The target is the polymerase nucleotidyl transferase domain-containing protein from Gimesia chilikensis.

Target sequence: MKARRLHTTLDAFQEAAEVIRKYAGKYGDDIICHGGRAKGKLTDFDFAVRVSPEEFEKLIRKRFGNPNPGSAKFRTMEEAIRQGRIHAGEAGLRGLRNKLIKILGDYVDPGVDKKIDISIIRRGFKFDKGPRVPILP

Starting minibinder sequence: MKRLSDLAEDPEALRKMVRDIRGIMDSASSFEELLESLRRYARSIDPAKDPETRRLVEEHVRQLEEAAAQGASDDLLEYGVLSFINYLRRRAQ

This is the structural model for those sequences.
């Protein structure tokens, strides 16, 4: 960890935290960065807003409605429920993810499998059981 | 974790803490060294003089240790430290 890179990284992470609150704060204030993907790959910038099970179910209904069984939207909804995770696109956060890529992209080495993402996750489910650190306001 | 108002009483102490933790992060050659140095730093805070700050740093270290025990990557643990430093920077302004 080098002083010059650390200083630049601090400003970028402060900006990232601010835009996450601005655009995803409507879903809650329990914001984390999590990682430790099972395959031992280099870490992603995996941000998430954690929500209660009740709020997660409300959000599923709001974002997916009542899709026809057998449709692609129905399958995406079922996967989100099963995993306890709504991806940025389905949560209306694609614009936020694009902003985070711009803010943090300089810290992803070319040719390394590092990615920047944000999602909504249900507390206590699969994606809330691994290691995580809070992203403080 | 305590609210920002709980730390507002001495901005110069917060700025010093930011510099100290940045120095620790900058000089550590491994995450194990980083955690050990942060733990030593927390123990160096006089609990009679600044018990709230000591407790806050100790809780931050505990959160990092828990994440490490669960298999957190070095990058994820670094994000945790950066998040804490940014929190302190905002409070010190």

All structures and outcomes described here are computed predictions, not measurements, and real binding may differ.

The starting design is the first reference, the best design so far against which a trial is judged. Its Y79 rests against target F13, C33 and F45, while its G80 grazes target V133. What happens to binding with Y79->M + G80->M?

Result: Predicted binding deteriorates, and the binder cannot be placed reliably. There may be too little room for methionine at position 80, though either substitution could be responsible.

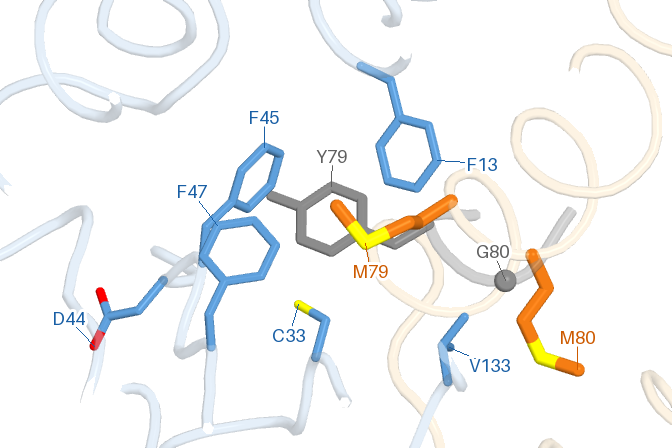
Y79->M + G80->M, with old side chains in gray, new ones in orange, and target residues including F13, C33, F45 and V133 in blue. These views use one predicted model apiece and draw its polar contacts as dashes; the description keeps to bonds found in a majority of the models.

Binder A72, in a loop, touches target P131, and binder L76, in helix 5, lies against target C33, H34, P131 and V133. Does the design bind better with A72->T + L76->I?

Result: No, it is predicted to bind worse, with no dependable placement. Both new side chains branch next to the backbone, which may fit this patch poorly.

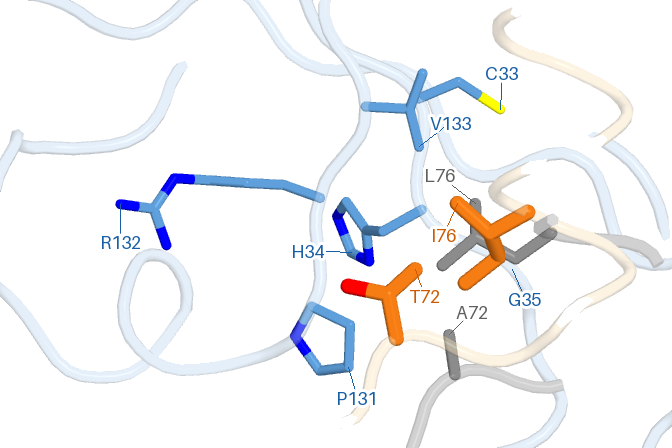
A72->T + L76->I near target C33, H34, P131 and V133.

Say the binder carries L76->F + N86->F, replacing that same leucine and a helix 5 asparagine that touches target Q14. Gain, loss, or no real change?

Result: A predicted loss. The complex is too uncertain to show new contacts, but a rigid ring may be too bulky for the leucine's site.

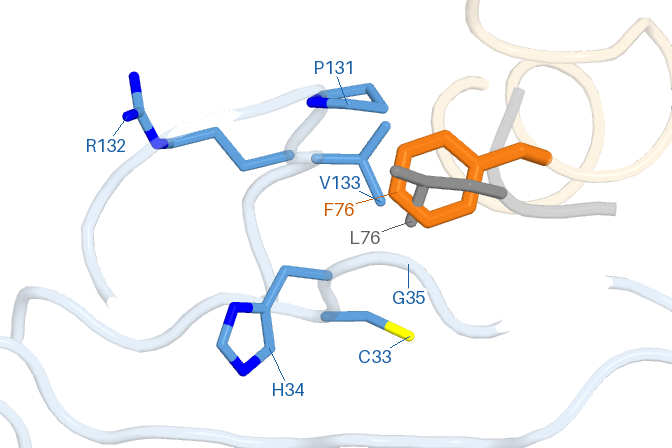
L76->F near target C33, H34, P131 and V133.

In binder helix 5, E78 only brushes target M1, while neighbouring Y79 meets target F13, C33 and F45. Is binding preserved with E78->L + Y79->I?

Result: Preserved and improved in the prediction, so this becomes the reference. I79 keeps the tyrosine's partners, and L78 reaches target L6. Binder F31 also meets target M1, and binder D75 forms a salt bridge with target R5. Aliphatic side chains plausibly suit this hydrophobic surface better than a carboxylate and a phenol.

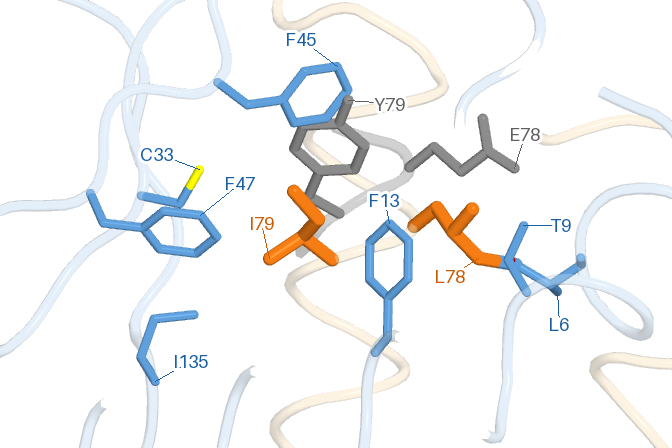
E78->L + Y79->I with target L6, F13, C33 and F45.

Further along helix 5, binder L82 touches target L10 and F13, and binder R90 lies against target R21, another positive residue. What happens to binding with L82->P + R90->Q?

Result: Binding is expected to deteriorate. P82 touches target L10, F13 and Q14, Q90 hardly reaches target E18, and binder F31 leaves target M1. Proline may strain the helix, outweighing any relief of charge repulsion.

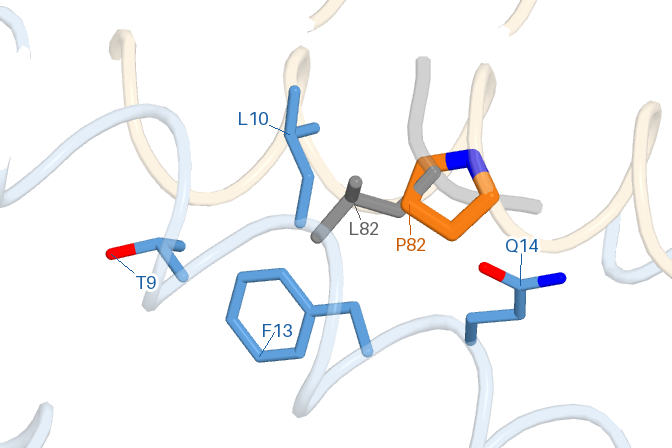
L82->P with target T9, L10, F13 and Q14.

Binder L82 covers target L10 and F13, and binder I85, a turn away, also touches L10. Does the design bind better with L82->F + I85->Y?

Result: Yes, modelled binding is better, and both substitutions enter the reference. F82 spreads across target M1, L6, T9, L10 and F13, suggesting that its ring fills this surface more completely, while Y85 stays on L10. Binder N86 gains a hydrogen bond to the target L10 backbone, though some contacts lapse, including binder D75's salt bridge.

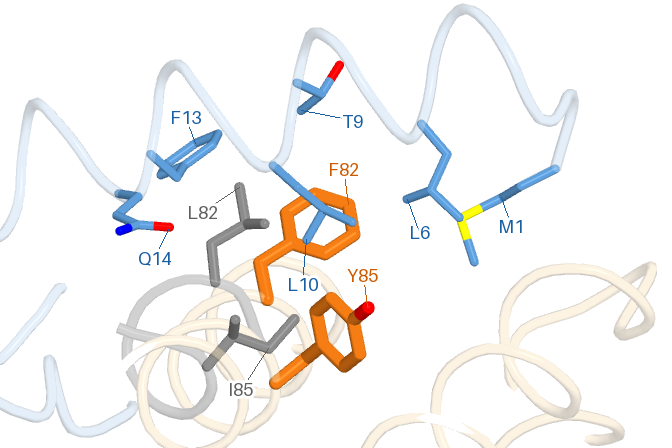
L82->F + I85->Y with target M1, L6, T9, L10 and F13.

In the binder loop before helix 5, A72 touches target P131, and S73 makes a backbone-to-backbone hydrogen bond with target G36. Say we introduce A72->G + S73->D. Gain, loss, or no real change?

Result: A large predicted loss, with no reliable binding arrangement. Glycine removes a methyl group and adds flexibility, and aspartate adds charge, so either could unsettle the loop.

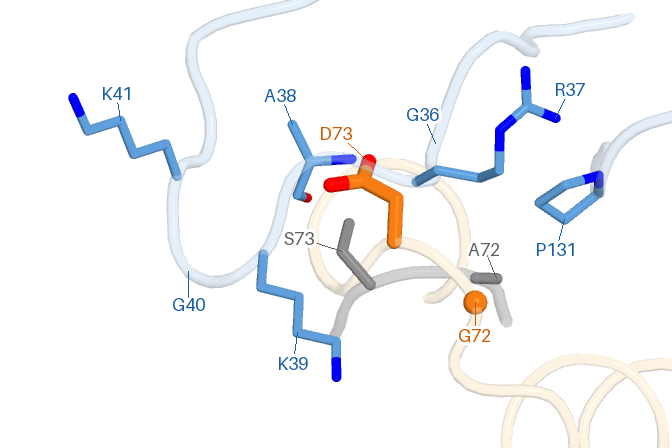
A72->G + S73->D, overlaid on the reference's pose, near target G36, R37 and P131.

Binder A67, in helix 4, skims target P131, R132 and V133. Binder R89, in helix 5, forms a salt bridge with target D11 and a hydrogen bond with target Q14. Is binding preserved with A67->Q + R89->H?

Result: It is predicted to improve, giving a new reference. Q67 leans on target R132 and hydrogen-bonds to its backbone, while H89 makes no lasting contact. Binder R22 gains a hydrogen bond to target H7, and binder S83 meets target F13. The gains apparently outweigh the lost salt bridge, perhaps because charge pairs at a surface often contribute little.

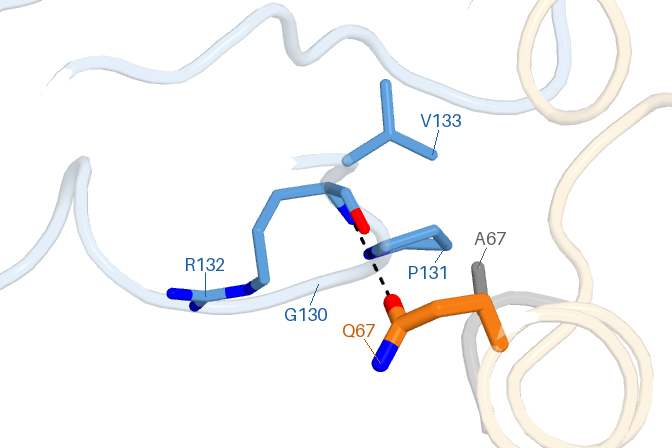
A67->Q beside target P131, R132 and V133.

Binder Q63, in helix 4, has no consistent target partner, and binder N86 touches target Q14. What happens to binding with Q63->W + N86->D?

Result: Predicted binding improves, and the reference takes both substitutions. W63 lies on target V133 and P134, while D86 hydrogen-bonds to target Q14 and forms a salt bridge with target R21. Binder R22 now pairs with target D11, although binder Q67 loses its hold on target R132. Added nonpolar burial and better charge matching may both help.

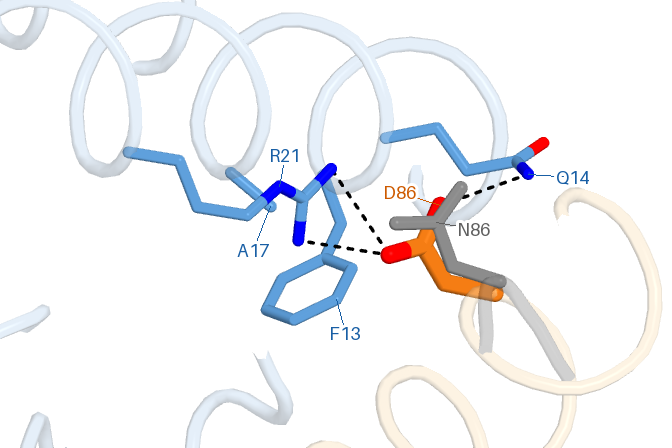
N86->D with target F13, Q14, A17 and R21.

Binder A72 sits on target P131. Binder R90 lies along target R21 and hydrogen-bonds to the backbone of target L136 and P137. Does the design bind better with A72->M + R90->Y?

Result: No, it is predicted to bind far worse. M72 touches target P131 and V133, and Y90 rests on target P137 without arginine's hydrogen bonds. Binder D86 also loses its bond to target Q14. The extra packing seems unable to replace these polar links.

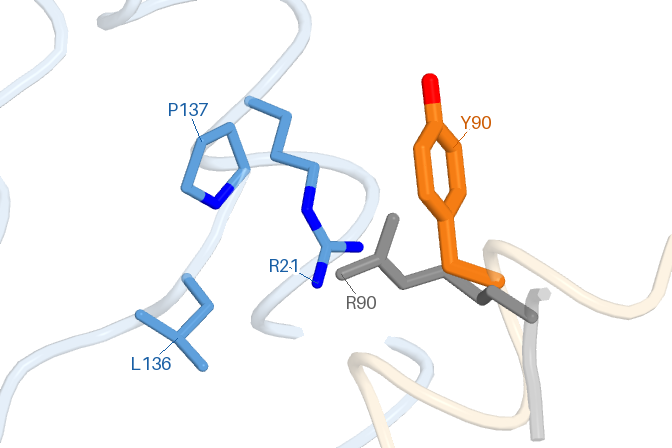
R90->Y with target R21, L136 and P137.

Binder S83, in helix 5, touches target F13 and hydrogen-bonds to the backbone of target P134 and L136. Binder Y85 covers target L10 and Q14. Say we introduce S83->A + Y85->D. Gain, loss, or no real change?

Result: A large computed loss. A83 touches target F13 and I135 but has no hydroxyl to bond with, and D85 keeps only target L10. Losing those bonds and placing a charge against leucine are both likely costs.

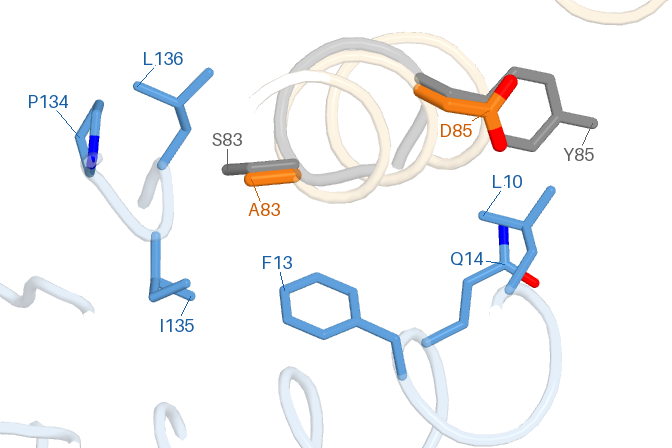
S83->A + Y85->D with target L10, F13, Q14, P134 and L136.

Binder F82 spans target L6, T9, L10 and F13, and binder R90 bonds to the target's C-terminal backbone. Is binding preserved with F82->L + R90->Q?

Result: No, predicted binding is greatly reduced. L82 falls short of target L6, and Q90 merely grazes target R21 and P137. Thinner packing and missing hydrogen bonds may both contribute.

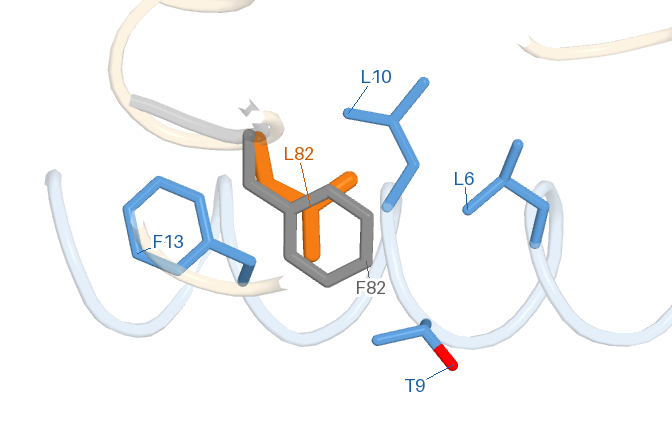
F82->L with target L6, T9, L10 and F13.

Binder E9, in helix 1, and binder P47, in a loop, have no persistent contact with the target. What happens to binding with E9->G + P47->A?

Result: Binding is expected to stay level, and the reference is unchanged. Neither new residue engages the target, which probably explains the lack of effect.

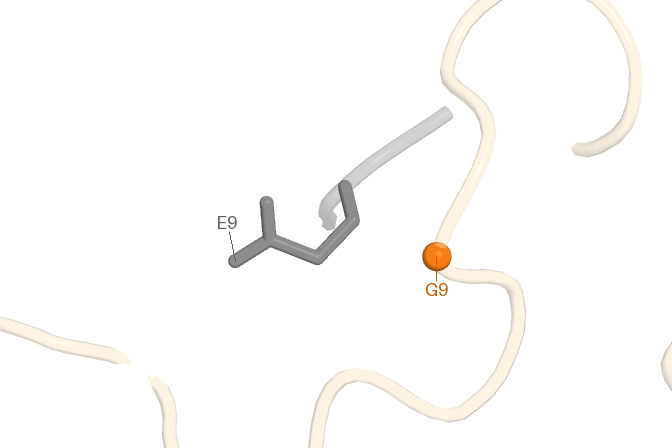
E9->G, with no target residue near enough to draw.

Binder R22, in helix 2, touches target L10 and forms a salt bridge with target D11, while binder loop residue A48 has no regular partner. Does the design bind better with R22->L + A48->G?

Result: No, modelled binding is worse. L22 touches target H7 instead and cannot pair with D11. That is the likelier cause, though glycine could also loosen the binder's loop.

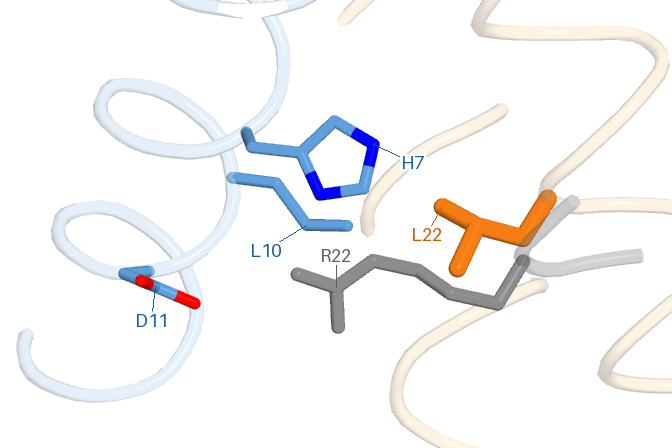
R22->L with target H7, L10 and D11.

Say the binder carries S5->R + S27->A, replacing serines in helices 1 and 2 that make no sustained target contact. Gain, loss, or no real change?

Result: No real change is predicted, and neither substitution is kept. The new side chains also appear to lie outside the interface.

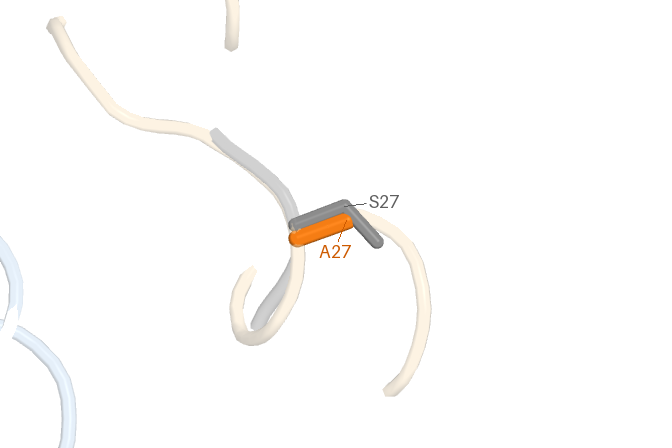
S27->A, with no target residue close enough to show.

Binder I79 nestles among target F13, C33, F45 and V133, and binder S83 bonds to the backbone of target P134 and L136. Is binding preserved with I79->M + S83->T?

Result: No, it is predicted to weaken. M79 trades target V133 for F47, and T83 keeps the bond to target P134 but not to L136. Methionine's flexibility or threonine's extra methyl group may disturb a close fit.

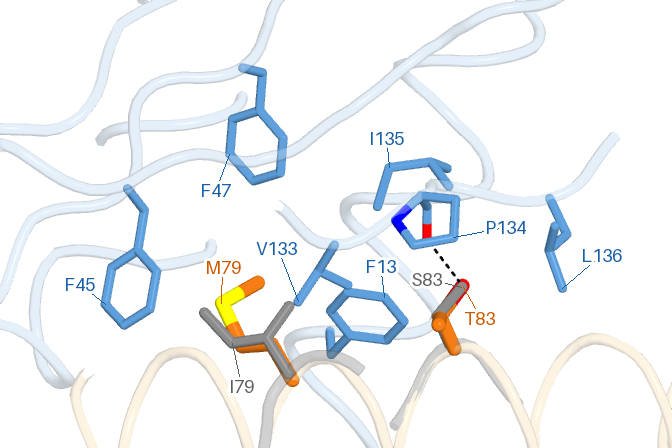
I79->M + S83->T with target F13, F45, F47, P134 and L136.

Binder Q67 now only brushes target R132, while binder F82 covers target L6, T9, L10 and F13. What happens to binding with Q67->R + F82->V?

Result: Predicted binding deteriorates sharply. R67 still just brushes target R132, V82 keeps only target L10 and F13, and binder S83 loses its bond to target L136. Valine is probably too small to stand in for the ring.

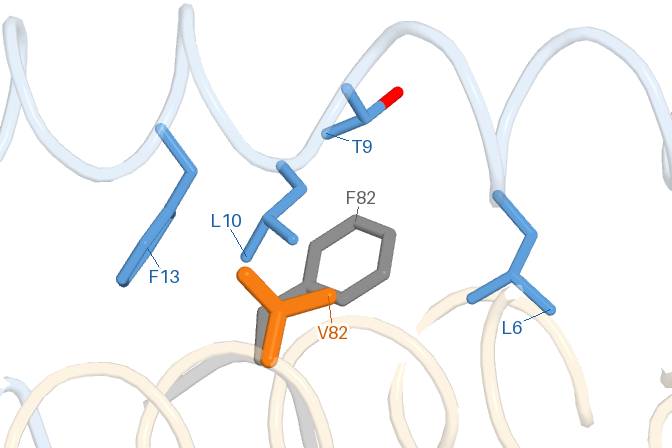
F82->V with target L6, T9, L10 and F13.

Binder D26, in helix 2, scarcely meets target H7, while binder R90 touches target R21 and bonds to target L136 and P137. Does the design bind better with D26->Y + R90->Y?

Result: No, computed binding is far worse. Y26 rests on target H7 and hydrogen-bonds to it, but Y90 has no stable partner, and binder R22 loses target L10 and D11. Those losses seem to outweigh the new bond.

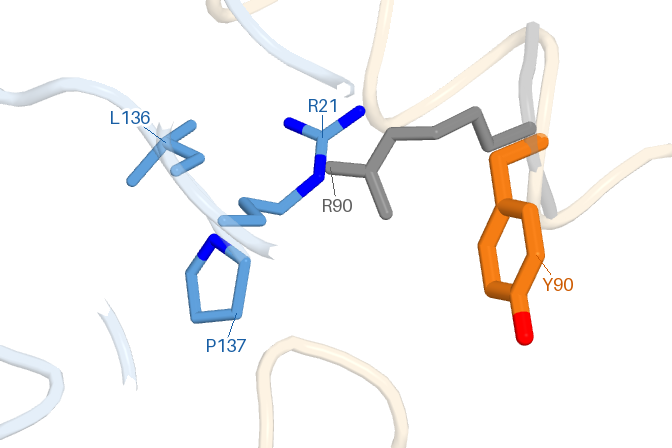
R90->Y near target R21, L136 and P137.

The best design overall comes from the ninth trial and is predicted to bind far better than the start. It carries Q63->W + A67->Q + E78->L + Y79->I + L82->F + I85->Y + N86->D + R89->H.

Final sequence: MKRLSDLAEDPEALRKMVRDIRGIMDSASSFEELLESLRRYARSIDPAKDPETRRLVEEHVRWLEEQAAQGASDDLLLIGVFSFYDYLHRRAQ

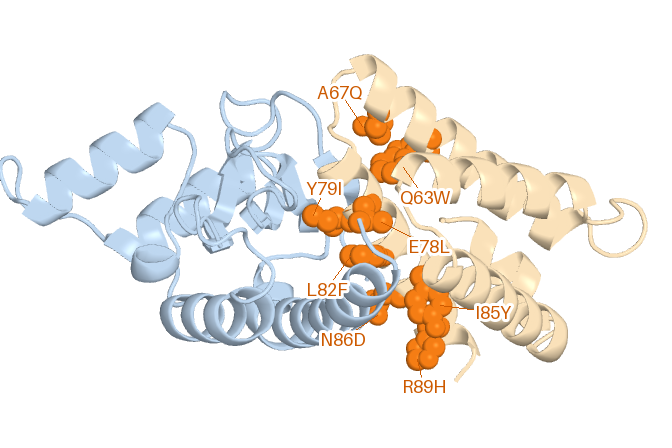
The whole final complex, with the target in pale blue, the binder in pale orange, and side chains that differ from the start as orange spheres.

What does this target want from a binder? Substitutions come in pairs throughout, so preferences at single positions are inferences. The predictions favor a hydrophobic face on binder helix 5: L76 and I79 against the target patch around C33 and V133, L78 by target L6, and aromatic F82 and Y85 along the target helix bearing L10 and F13. Binder W63 extends this packing to target V133 and P134.

Around that core, they favor specific polar partners: a small hydroxyl at binder 83 for the backbone of target P134 and L136, an acid at binder 86 for target Q14 and R21, and arginine at binder 22 for target D11. They also favor arginine at binder 90, which bonds to the target's C-terminal backbone despite the like charge nearby.

The variants they disfavor include those with smaller side chains or proline at binder 82, methionine at 79, an acid at 85, or replacements for A72, L76, S83 or R90. The changes tried only at positions away from the interface leave predicted binding about the same.